A binder for this site on a bacterial HTH ArsR-type domain-containing protein faced a mixed chemical problem. It had to cover nonpolar side chains on the target's helices, fit against a neighbouring strand and loop that presented tryptophan, leucine and polar backbone groups, and accommodate the positive charges of nearby arginine and lysine residues.

Target sequence: MTIDLELTPKQKRPAGERCCEPVVYPDVDREQAIRLAEVAKALGDPIRLQLVDVLRRHAGKVCVCELVPLFDVSQPTLSHHLKKLRDAGLVDSERRGLWAYYYVLPHALGELGAWLR

Starting minibinder, with 63 residues and three helices: DKMEEHINKVYAEVDAMSKEEAREFMERLEAIVDEEFAGPEDDEDTKAFVRSMLANKIQKKLQ

The predicted pose of the binder on its target:
């Protein structure tokens, strides 16, 4: 009975070299990373998230007077939230007479959504 | 806080007004908000918010 020789691969990679796919440079450059981080920070509050949800579902622009009764927070608190959303480019306001109307800006949300896909 | 107390004070003043006084207040509303709610520089969002709420309150009073 003849025993066959075992064949051993001549080349072995070090364990670390085969543990994962190569690491690549980030696709998001620094300027885009800054913009996305500011948007994420602005959405990092339950009330601001709900404000954007209300505004993005509305067909038109919403008077601030219609937003106040939806939330159980003080008026200065709600005003502060709207300012943070506007500063981050998620919403804007338009003056109609004496009233401010708020609406969603599509670019910042679109950029965040594209990155997350 | 101090802003909320100030807003409530102005609301109480509006509630106490006659319709004639409210009409006059409405005509000067933008200037009054600019003067009464002068916060840190670049706080235009607060002024617009307060102006809108006061305008809504006065409009309901005048109906």
């Amino acid at each position: 009975m003849t025993i066959d020789l075992e064949l051993t691969p001549k080349q072995k990679r070090p364990a670390g070299e085969r543990c994962c796919e190569p690491v690549v440079y980030p696709d998001v450059d620094r300027e885009q990373a800054i913009r996305l981080a500011e948007v994420a920070k602005a959405l990092g509050d339950p009330i601001r998230l709900q404000l954007v949800d209300v505004l993005r579902r509305h067909a038109g622009k919403v008077c601030v007077c219609e937003l106040v009764p939806l939330f159980d927070v003080s008026q200065p608190t709600l005003s502060h939230h709207l300012k943070k959303l506007r500063d981050a480019g998620l919403v804007d306001s338009e003056r109609r007479g004496l009233w401010a109307y708020y609406y969603v800006l599509p670019h910042a949300l679109g950029e965040l959504g594209a990155w997350l896909r | 806080d101090k802003m909320e107390e100030h807003i409530n004070k102005v609301y109480a003043e509006v509630d106490a007004m006659s319709k004639e006084e409210a009409r006059e207040f409405m005509e000067r509303l933008e200037a009054i908000v600019d003067e009464e709610f002068a916060g840190p520089e670049d706080d235009e969002d607060t002024k617009a918010f307060v102006r809108s709420m006061l305008a809504n309150k006065i409009q309901k009073k005048l109906q």

Every structure described here was computed, as was every verdict on whether a change helped, hurt or preserved binding; nothing was measured. A script chose each change and applied it to the best design so far, called the template.

## Mutant 1: A55Y

Ala55, in the binder's third helix, rested against the target's Leu98 and Trp99. With A55Y, predicted binding weakened greatly. The mutant could not be placed reliably on the target, so it offered no new contacts to interpret. A phenol ring was probably too large for a space that had held only a methyl group.

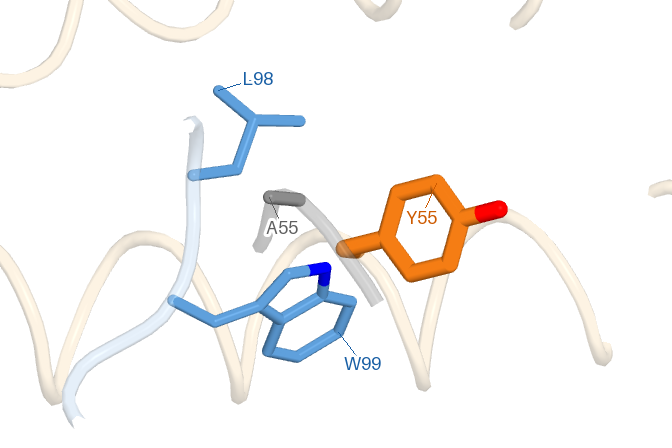
The A55Y change, with the old side chain in gray, the new one in orange, and target residues Leu98 and Trp99 in blue. Only one of the repeated predictions is pictured each time, with dashes for its possible hydrogen bonds; the description keeps to bonds found in a majority of the models.

## Mutant 2: I32V

I32V removed one carbon from Ile32, a residue of the binder's second helix with no consistent target contact. In the computational screen, this change was predicted to strengthen binding. Val32 made no consistent contact either, and the binder's Ile7 lost its packing against target Pro76, so the contacts did not explain the gain. I32V was carried forward in the template.

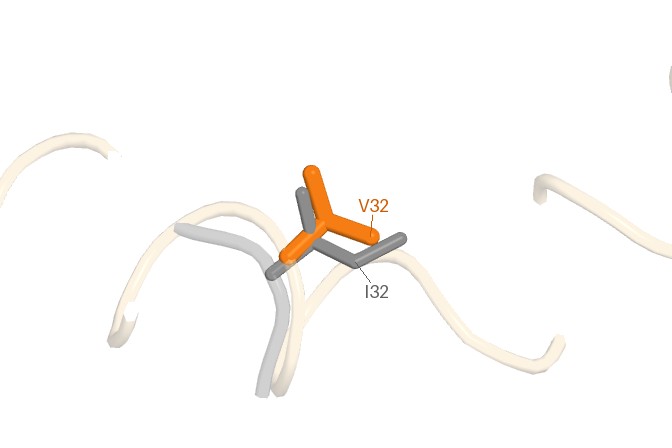
The I32V change, with no target residue near enough to be drawn.

## Mutant 3: Q59I

Gln59, late in the binder's third helix, lay against target Trp99. Between the template and the Q59I mutant, the better predicted binder was the template, by a wide margin. Ile59 still met Trp99, but binder Arg51 lost its packing and backbone hydrogen bond with target Leu98, and binder Asp45 left target Lys83. Isoleucine branches close to the backbone and may have altered how the helix sat.

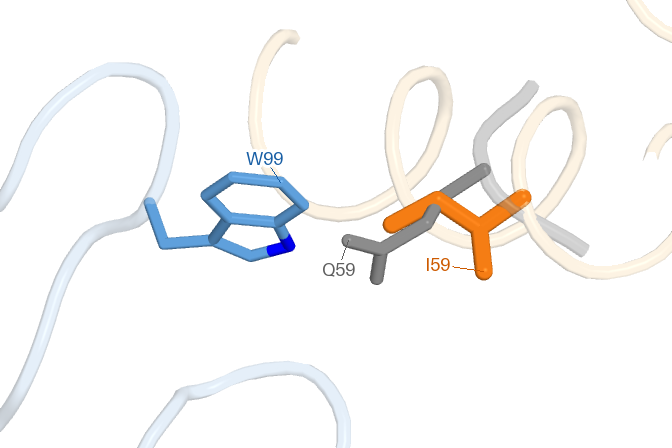
The Q59I change beside target Trp99.

## Mutant 4: S52M

Ser52, in the binder's third helix, touched target Trp99, hydrogen-bonded to it through its own backbone, and also bonded to the backbone of target Ala100. Modelled engagement of the target by the S52M mutant waned sharply, and no trustworthy bound arrangement emerged. Serine can satisfy a backbone polar group at very close range. Methionine lacks the hydroxyl and needs more room, and either difference could have disrupted this approach.

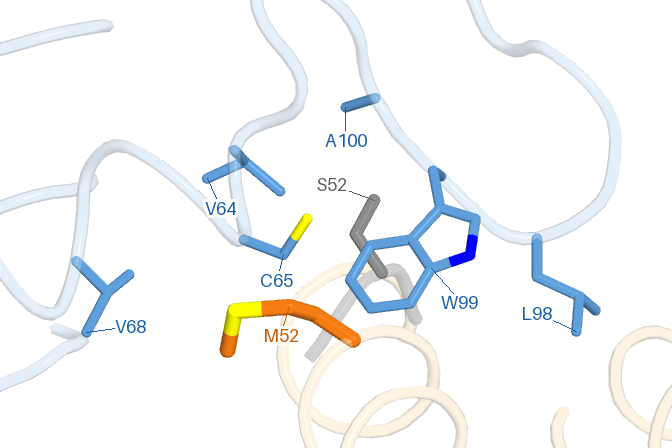
The S52M change among target Val64, Cys65, Val68, Leu98, Trp99 and Ala100.

## Mutant 5: I7E

In the template, Ile7 of the binder's first helix only grazed target Gln75. The binder with I7E was expected to bind much less avidly than the template. Glu7 lay against target Pro76, and binder Ser52 gained a hydrogen bond to the backbone of target Leu98. However, the binder's Met3, Tyr11 and Asp45 lost their respective contacts with the target's Pro76, Gln75 and Lys83, in Tyr11's case a hydrogen bond. A carboxylate beside a proline ring, with no compensating charge, may have shifted the binder.

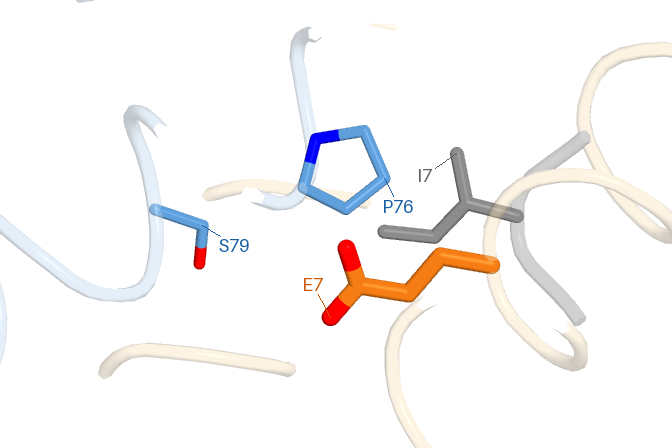
The I7E change near target Pro76 and Ser79, with the old binder superimposed on the new pose.

## Mutant 6: D45Y

Asp45, early in the binder's third helix, touched the target's Lys83 and Arg86 and formed a salt bridge with the latter, although it also sat near the like charge of target Asp87. In this model, D45Y appeared to leave the binder far worse at binding.

Tyr45 contacted the target's Leu82, Lys83, Arg86 and Tyr102 and hydrogen-bonded to the Leu82 backbone. The salt bridge was gone, and the binder's Asp43, Phe49 and Met53 parted from target Lys83, Val68 and Cys65, respectively. The ring's added surface apparently could not repay the lost charge pairing and disturbed packing.

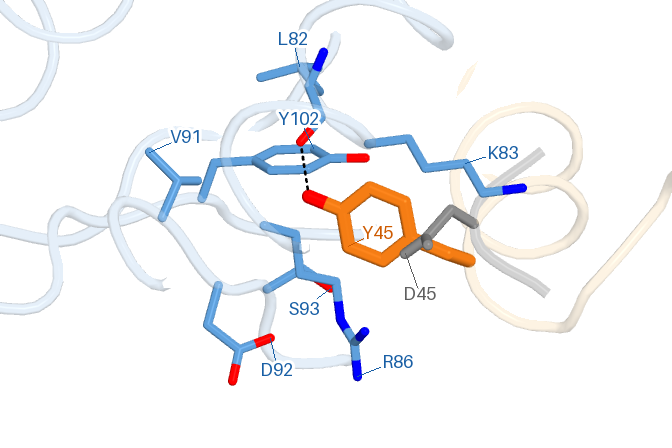
The D45Y change amid target residues including Leu82, Lys83, Arg86 and Tyr102.

## Mutant 7: M26F

Met26, in the binder's second helix, leaned on target Leu98. With M26F, predicted binding held roughly steady. Phe26 reached both Leu98 and Trp99 of the target, and binder Leu29 also met Leu98. Meanwhile, hydrogen bonds from the binder's Tyr11, Arg51 and Ser52 to target Gln75, Leu98 and Trp99, respectively, disappeared. The extra nonpolar contact plausibly offset the polar losses, and the template kept methionine.

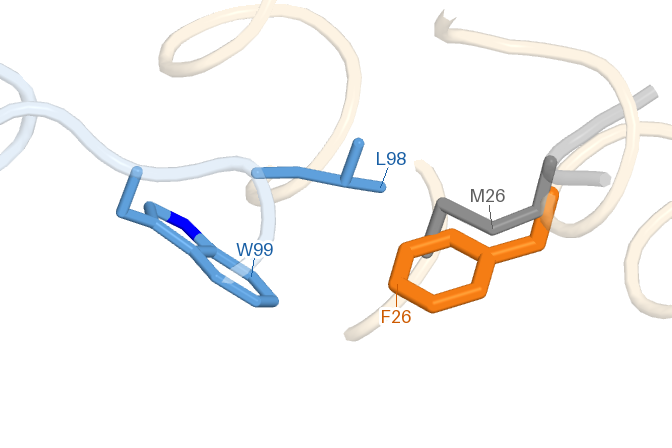
The M26F change beside target Leu98 and Trp99.

## Mutant 8: M3V

Met3, in the binder's first helix, covered part of target Pro76. The screen predicted that M3V would weaken binding. Val3 still touched Pro76 and no other contact changed, which left the cause uncertain. A long, flexible methionine may have followed the proline ring more closely, and valine is also generally less favorable in a helix.

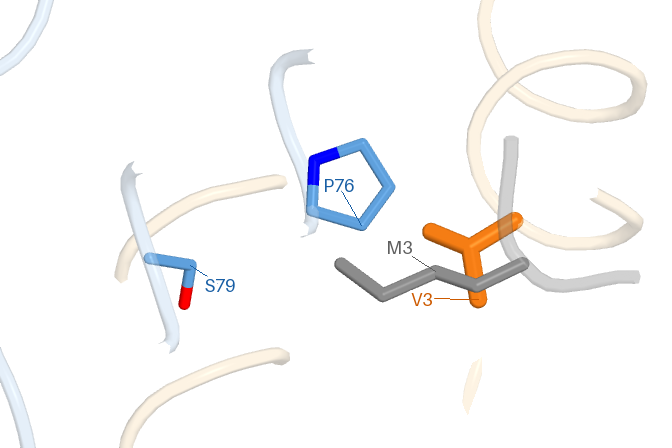
The M3V change near target Pro76 and Ser79.

## Mutant 9: N56A

Asn56, in the binder's third helix, sat against target Cys65. Of the template and the N56A mutant, the calculation strongly preferred the template. Ala56 touched target Trp99 instead of Cys65. The binder's Leu29 and Ser52 gained contacts with target Leu98, but binder Arg51 and Ser52 lost hydrogen bonds to target Leu98 and Trp99, respectively, and binder Asp45 left target Lys83. Asparagine's reach and polar amide may have helped keep this region aligned.

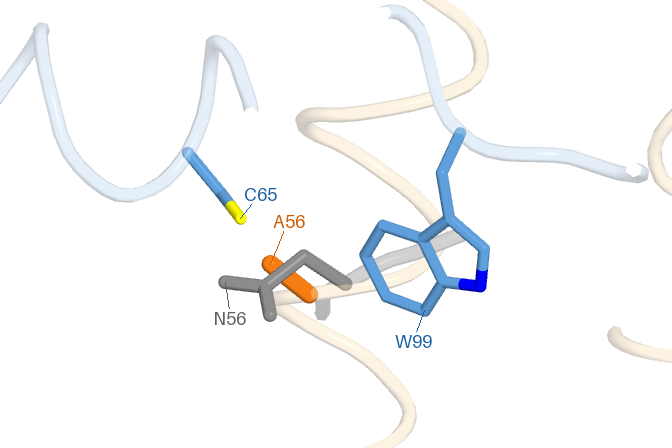
The N56A change with target Cys65 and Trp99.

## Mutant 10: E4L

Glu4, in the binder's first helix, also bordered target Pro76. Computed engagement by the E4L mutant fell steeply. Leu4 kept the proline contact and nothing else was gained or lost, so the contacts gave no explanation. One possibility was that this position remained partly exposed to water, where glutamate is more comfortable than leucine.

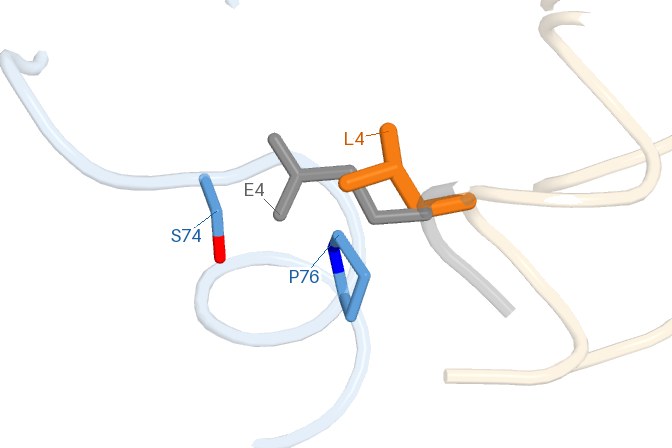
The E4L change near target Ser74 and Pro76.

## Mutant 11: A55M

A55M put a long, flexible side chain where the binder's Ala55 met target Leu98 and Trp99. This mutant was expected to bind far less avidly than the template. As with tyrosine, no dependable complex was obtained. That a flexible chain fared as poorly as a rigid ring suggested that volume itself was the obstacle.

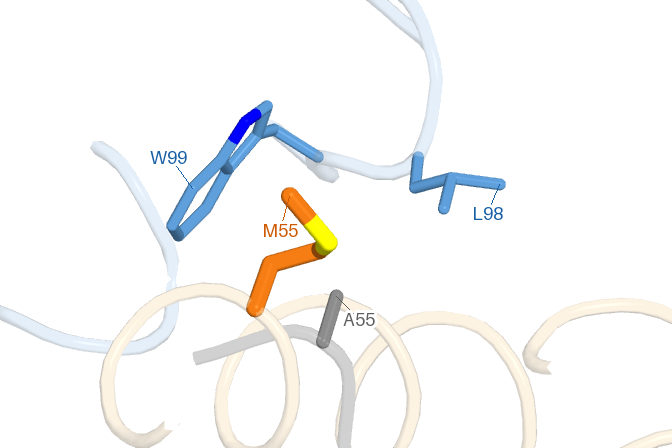
The A55M change beside target Leu98 and Trp99.

## Mutant 12: N56Y

N56Y introduced an aromatic ring where the binder's Asn56 touched target Cys65. In the model, the change appeared to make the binder much worse at binding, and its position on the target could not be established. The ring probably crowded the interface. Taken with the alanine result, this pointed to a need for a side chain near asparagine's size.

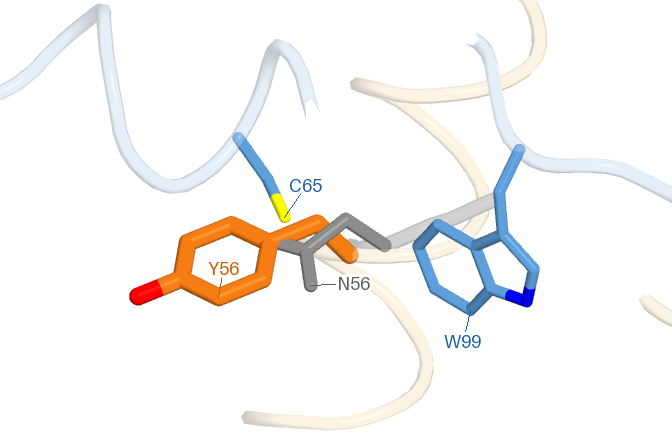
The N56Y change with target Cys65 and Trp99.

## Mutant 13: A55G

A55G removed the methyl group that the binder's Ala55 presented to target Leu98 and Trp99. With this change, predicted binding dropped greatly. Gly55 scarcely reached Trp99. Binder Leu29 gained contact with target Leu98, but binder Arg51 lost its hydrogen bond there, and target Gln75 lost a hydrogen bond from binder Tyr11 and packing from binder Met53. Alanine seemed to fill a small space that glycine left empty and larger residues overfilled; glycine also tends to destabilize helices.

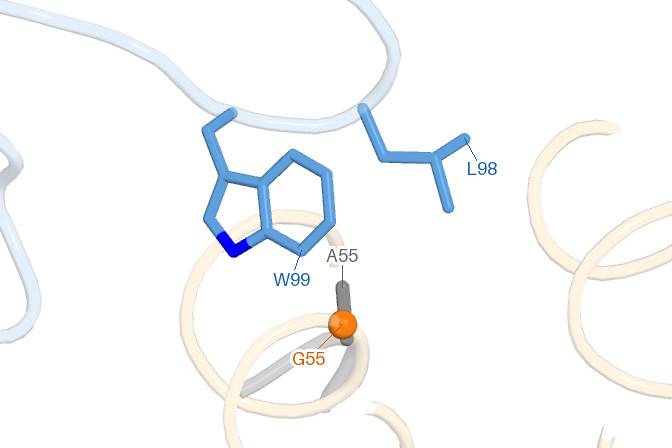
The A55G change beside target Leu98 and Trp99.

## Mutant 14: I7Y

I7Y enlarged the binder's Ile7, which had only brushed target Gln75. In the screen, the change was predicted to weaken binding. Tyr7 both lay against Gln75 and hydrogen-bonded to it, with no losses elsewhere, so the contacts did not account for the decline. Since glutamate had also fared poorly, removing water from a polar group here may have cost more than the new contacts returned.

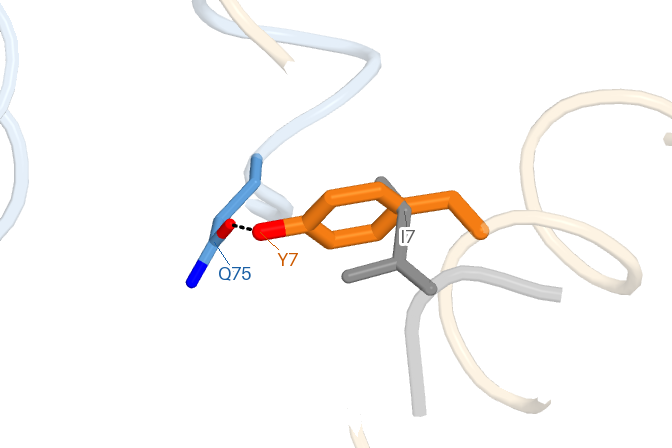
The I7Y change next to target Gln75.

## Mutant 15: F49I

Phe49, in the binder's third helix, spread across the target's helical residues Val64, Val68, Gln75, Leu78, Ser79 and Leu82. Of the template and the F49I mutant, the better predicted binder was the mutant.

Ile49 retained target Val64, Gln75, Leu78 and Ser79. Binder Asp45 now touched target Leu82 and was no longer close to the negative charge of target Asp87. The binder's Glu4 and Ile7 reached target Ser74 and Pro76, respectively, while binder Met53 left Gln75. A more compact hydrophobic side chain may have let its neighbours settle more favorably. F49I joined I32V in the template.

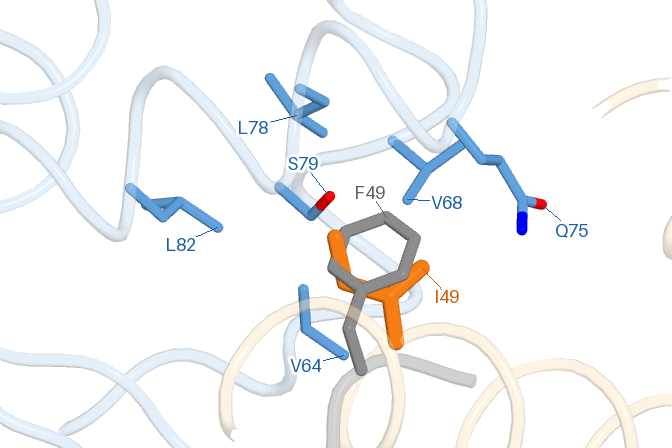
The F49I change among target Val64, Val68, Gln75, Leu78, Ser79 and Leu82.

## Mutant 16: H6Y

His6, in the binder's first helix, had no persistent contact with the target. Modelled engagement by the H6Y mutant intensified. Tyr6 had no persistent contact either, but binder Asp1 now met target Pro76, and binder Met3 extended to target Gln75 and Ser79. The contacts just gained by binder Glu4 and Ile7 vanished, as did the hydrogen bond from binder Tyr11 to Gln75. The benefit was presumably indirect, perhaps through a repositioned first helix. H6Y was added to the template.

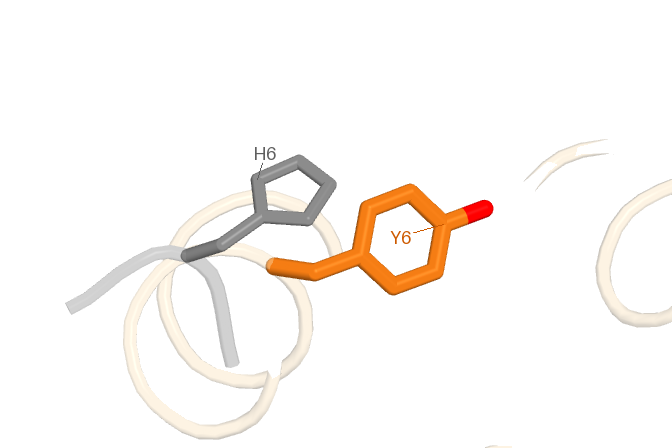
The H6Y change, with no target residue close enough to appear.

## Mutant 17: R51Y

Arg51, in the binder's third helix, lay against target Arg95 despite their like charges, and it both touched target Leu98 and hydrogen-bonded to its backbone. The binder with R51Y was expected to bind less avidly than the template. Tyr51 kept only the Leu98 packing. Binder Ala48 gained contact with target Tyr102, while binder Glu44 lost a hydrogen bond to target Ser93. Arginine's reach and backbone bond apparently outweighed any repulsion.

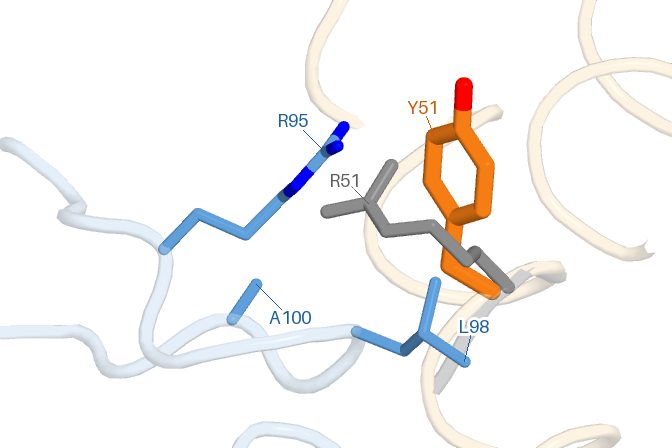
The R51Y change near target Arg95, Leu98 and Ala100.

## Mutant 18: N56L

In this template, the binder's Asn56 touched target Cys65 and also hydrogen-bonded to target Trp99. In the model, N56L appeared to leave the binder worse at binding. Leu56 contacted both residues but formed no hydrogen bond.

Elsewhere, binder Leu29 met target Leu98, binder Asp34 formed a salt bridge with target Arg95, and binder Glu44 was no longer near the like charge of target Asp92. Against that, binder Glu44 and Arg51 lost hydrogen bonds to target Ser93 and Leu98, respectively. Because leucine resembles asparagine in size, the result suggested that the polar amide mattered too.

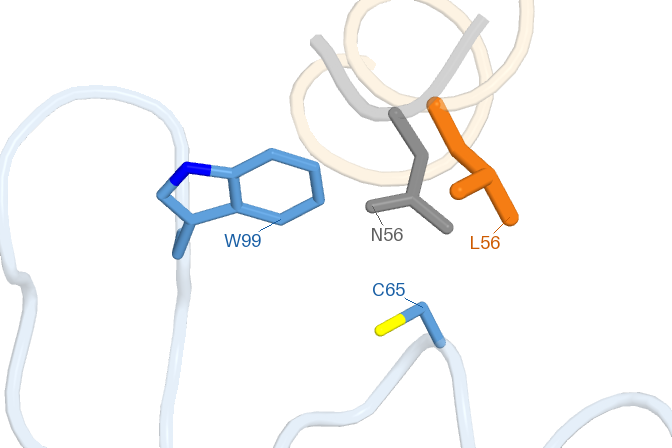
The N56L change with target Cys65 and Trp99.

## The resulting design

The best design combined I32V, F49I and H6Y. It was predicted to bind far better than the starting design, and its interface was modelled with confidence.

Final sequence: DKMEEYINKVYAEVDAMSKEEAREFMERLEAVVDEEFAGPEDDEDTKAIVRSMLANKIQKKLQ

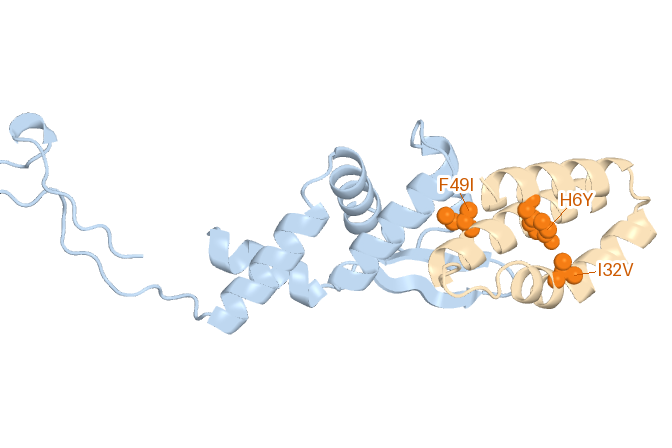
The whole final complex, with the target in pale blue, the binder in pale orange, and the side chains changed by H6Y, I32V and F49I as orange spheres.

The predictions favored an interface carried mainly by the binder's third helix. Against the target's Val64, Gln75, Leu78 and Ser79, they preferred a compact hydrophobic Ile49 to phenylalanine. Along target Leu98, Trp99 and Ala100, they favored a small hydrogen-bonding Ser52, the single methyl of Ala55, and the amides of Asn56 and Gln59. They also favored keeping the binder's acidic Asp45 opposite target Arg86, and its Arg51 within reach of the target's Leu98 backbone.

Around target Gln75 and Pro76, the preferred binder residues were a flexible Met3, a charged Glu4 and a nonpolar Ile7. Binder position 26 accepted either methionine or phenylalanine, while Tyr6 and Val32 improved predicted binding without steady contacts of their own. The predictions argued against bulky residues at binder positions 52, 55 and 56, against shrinking 55 or 56, and against exchanging the interface's charged or polar side chains for hydrophobic or aromatic ones, even when the replacement touched more of the target.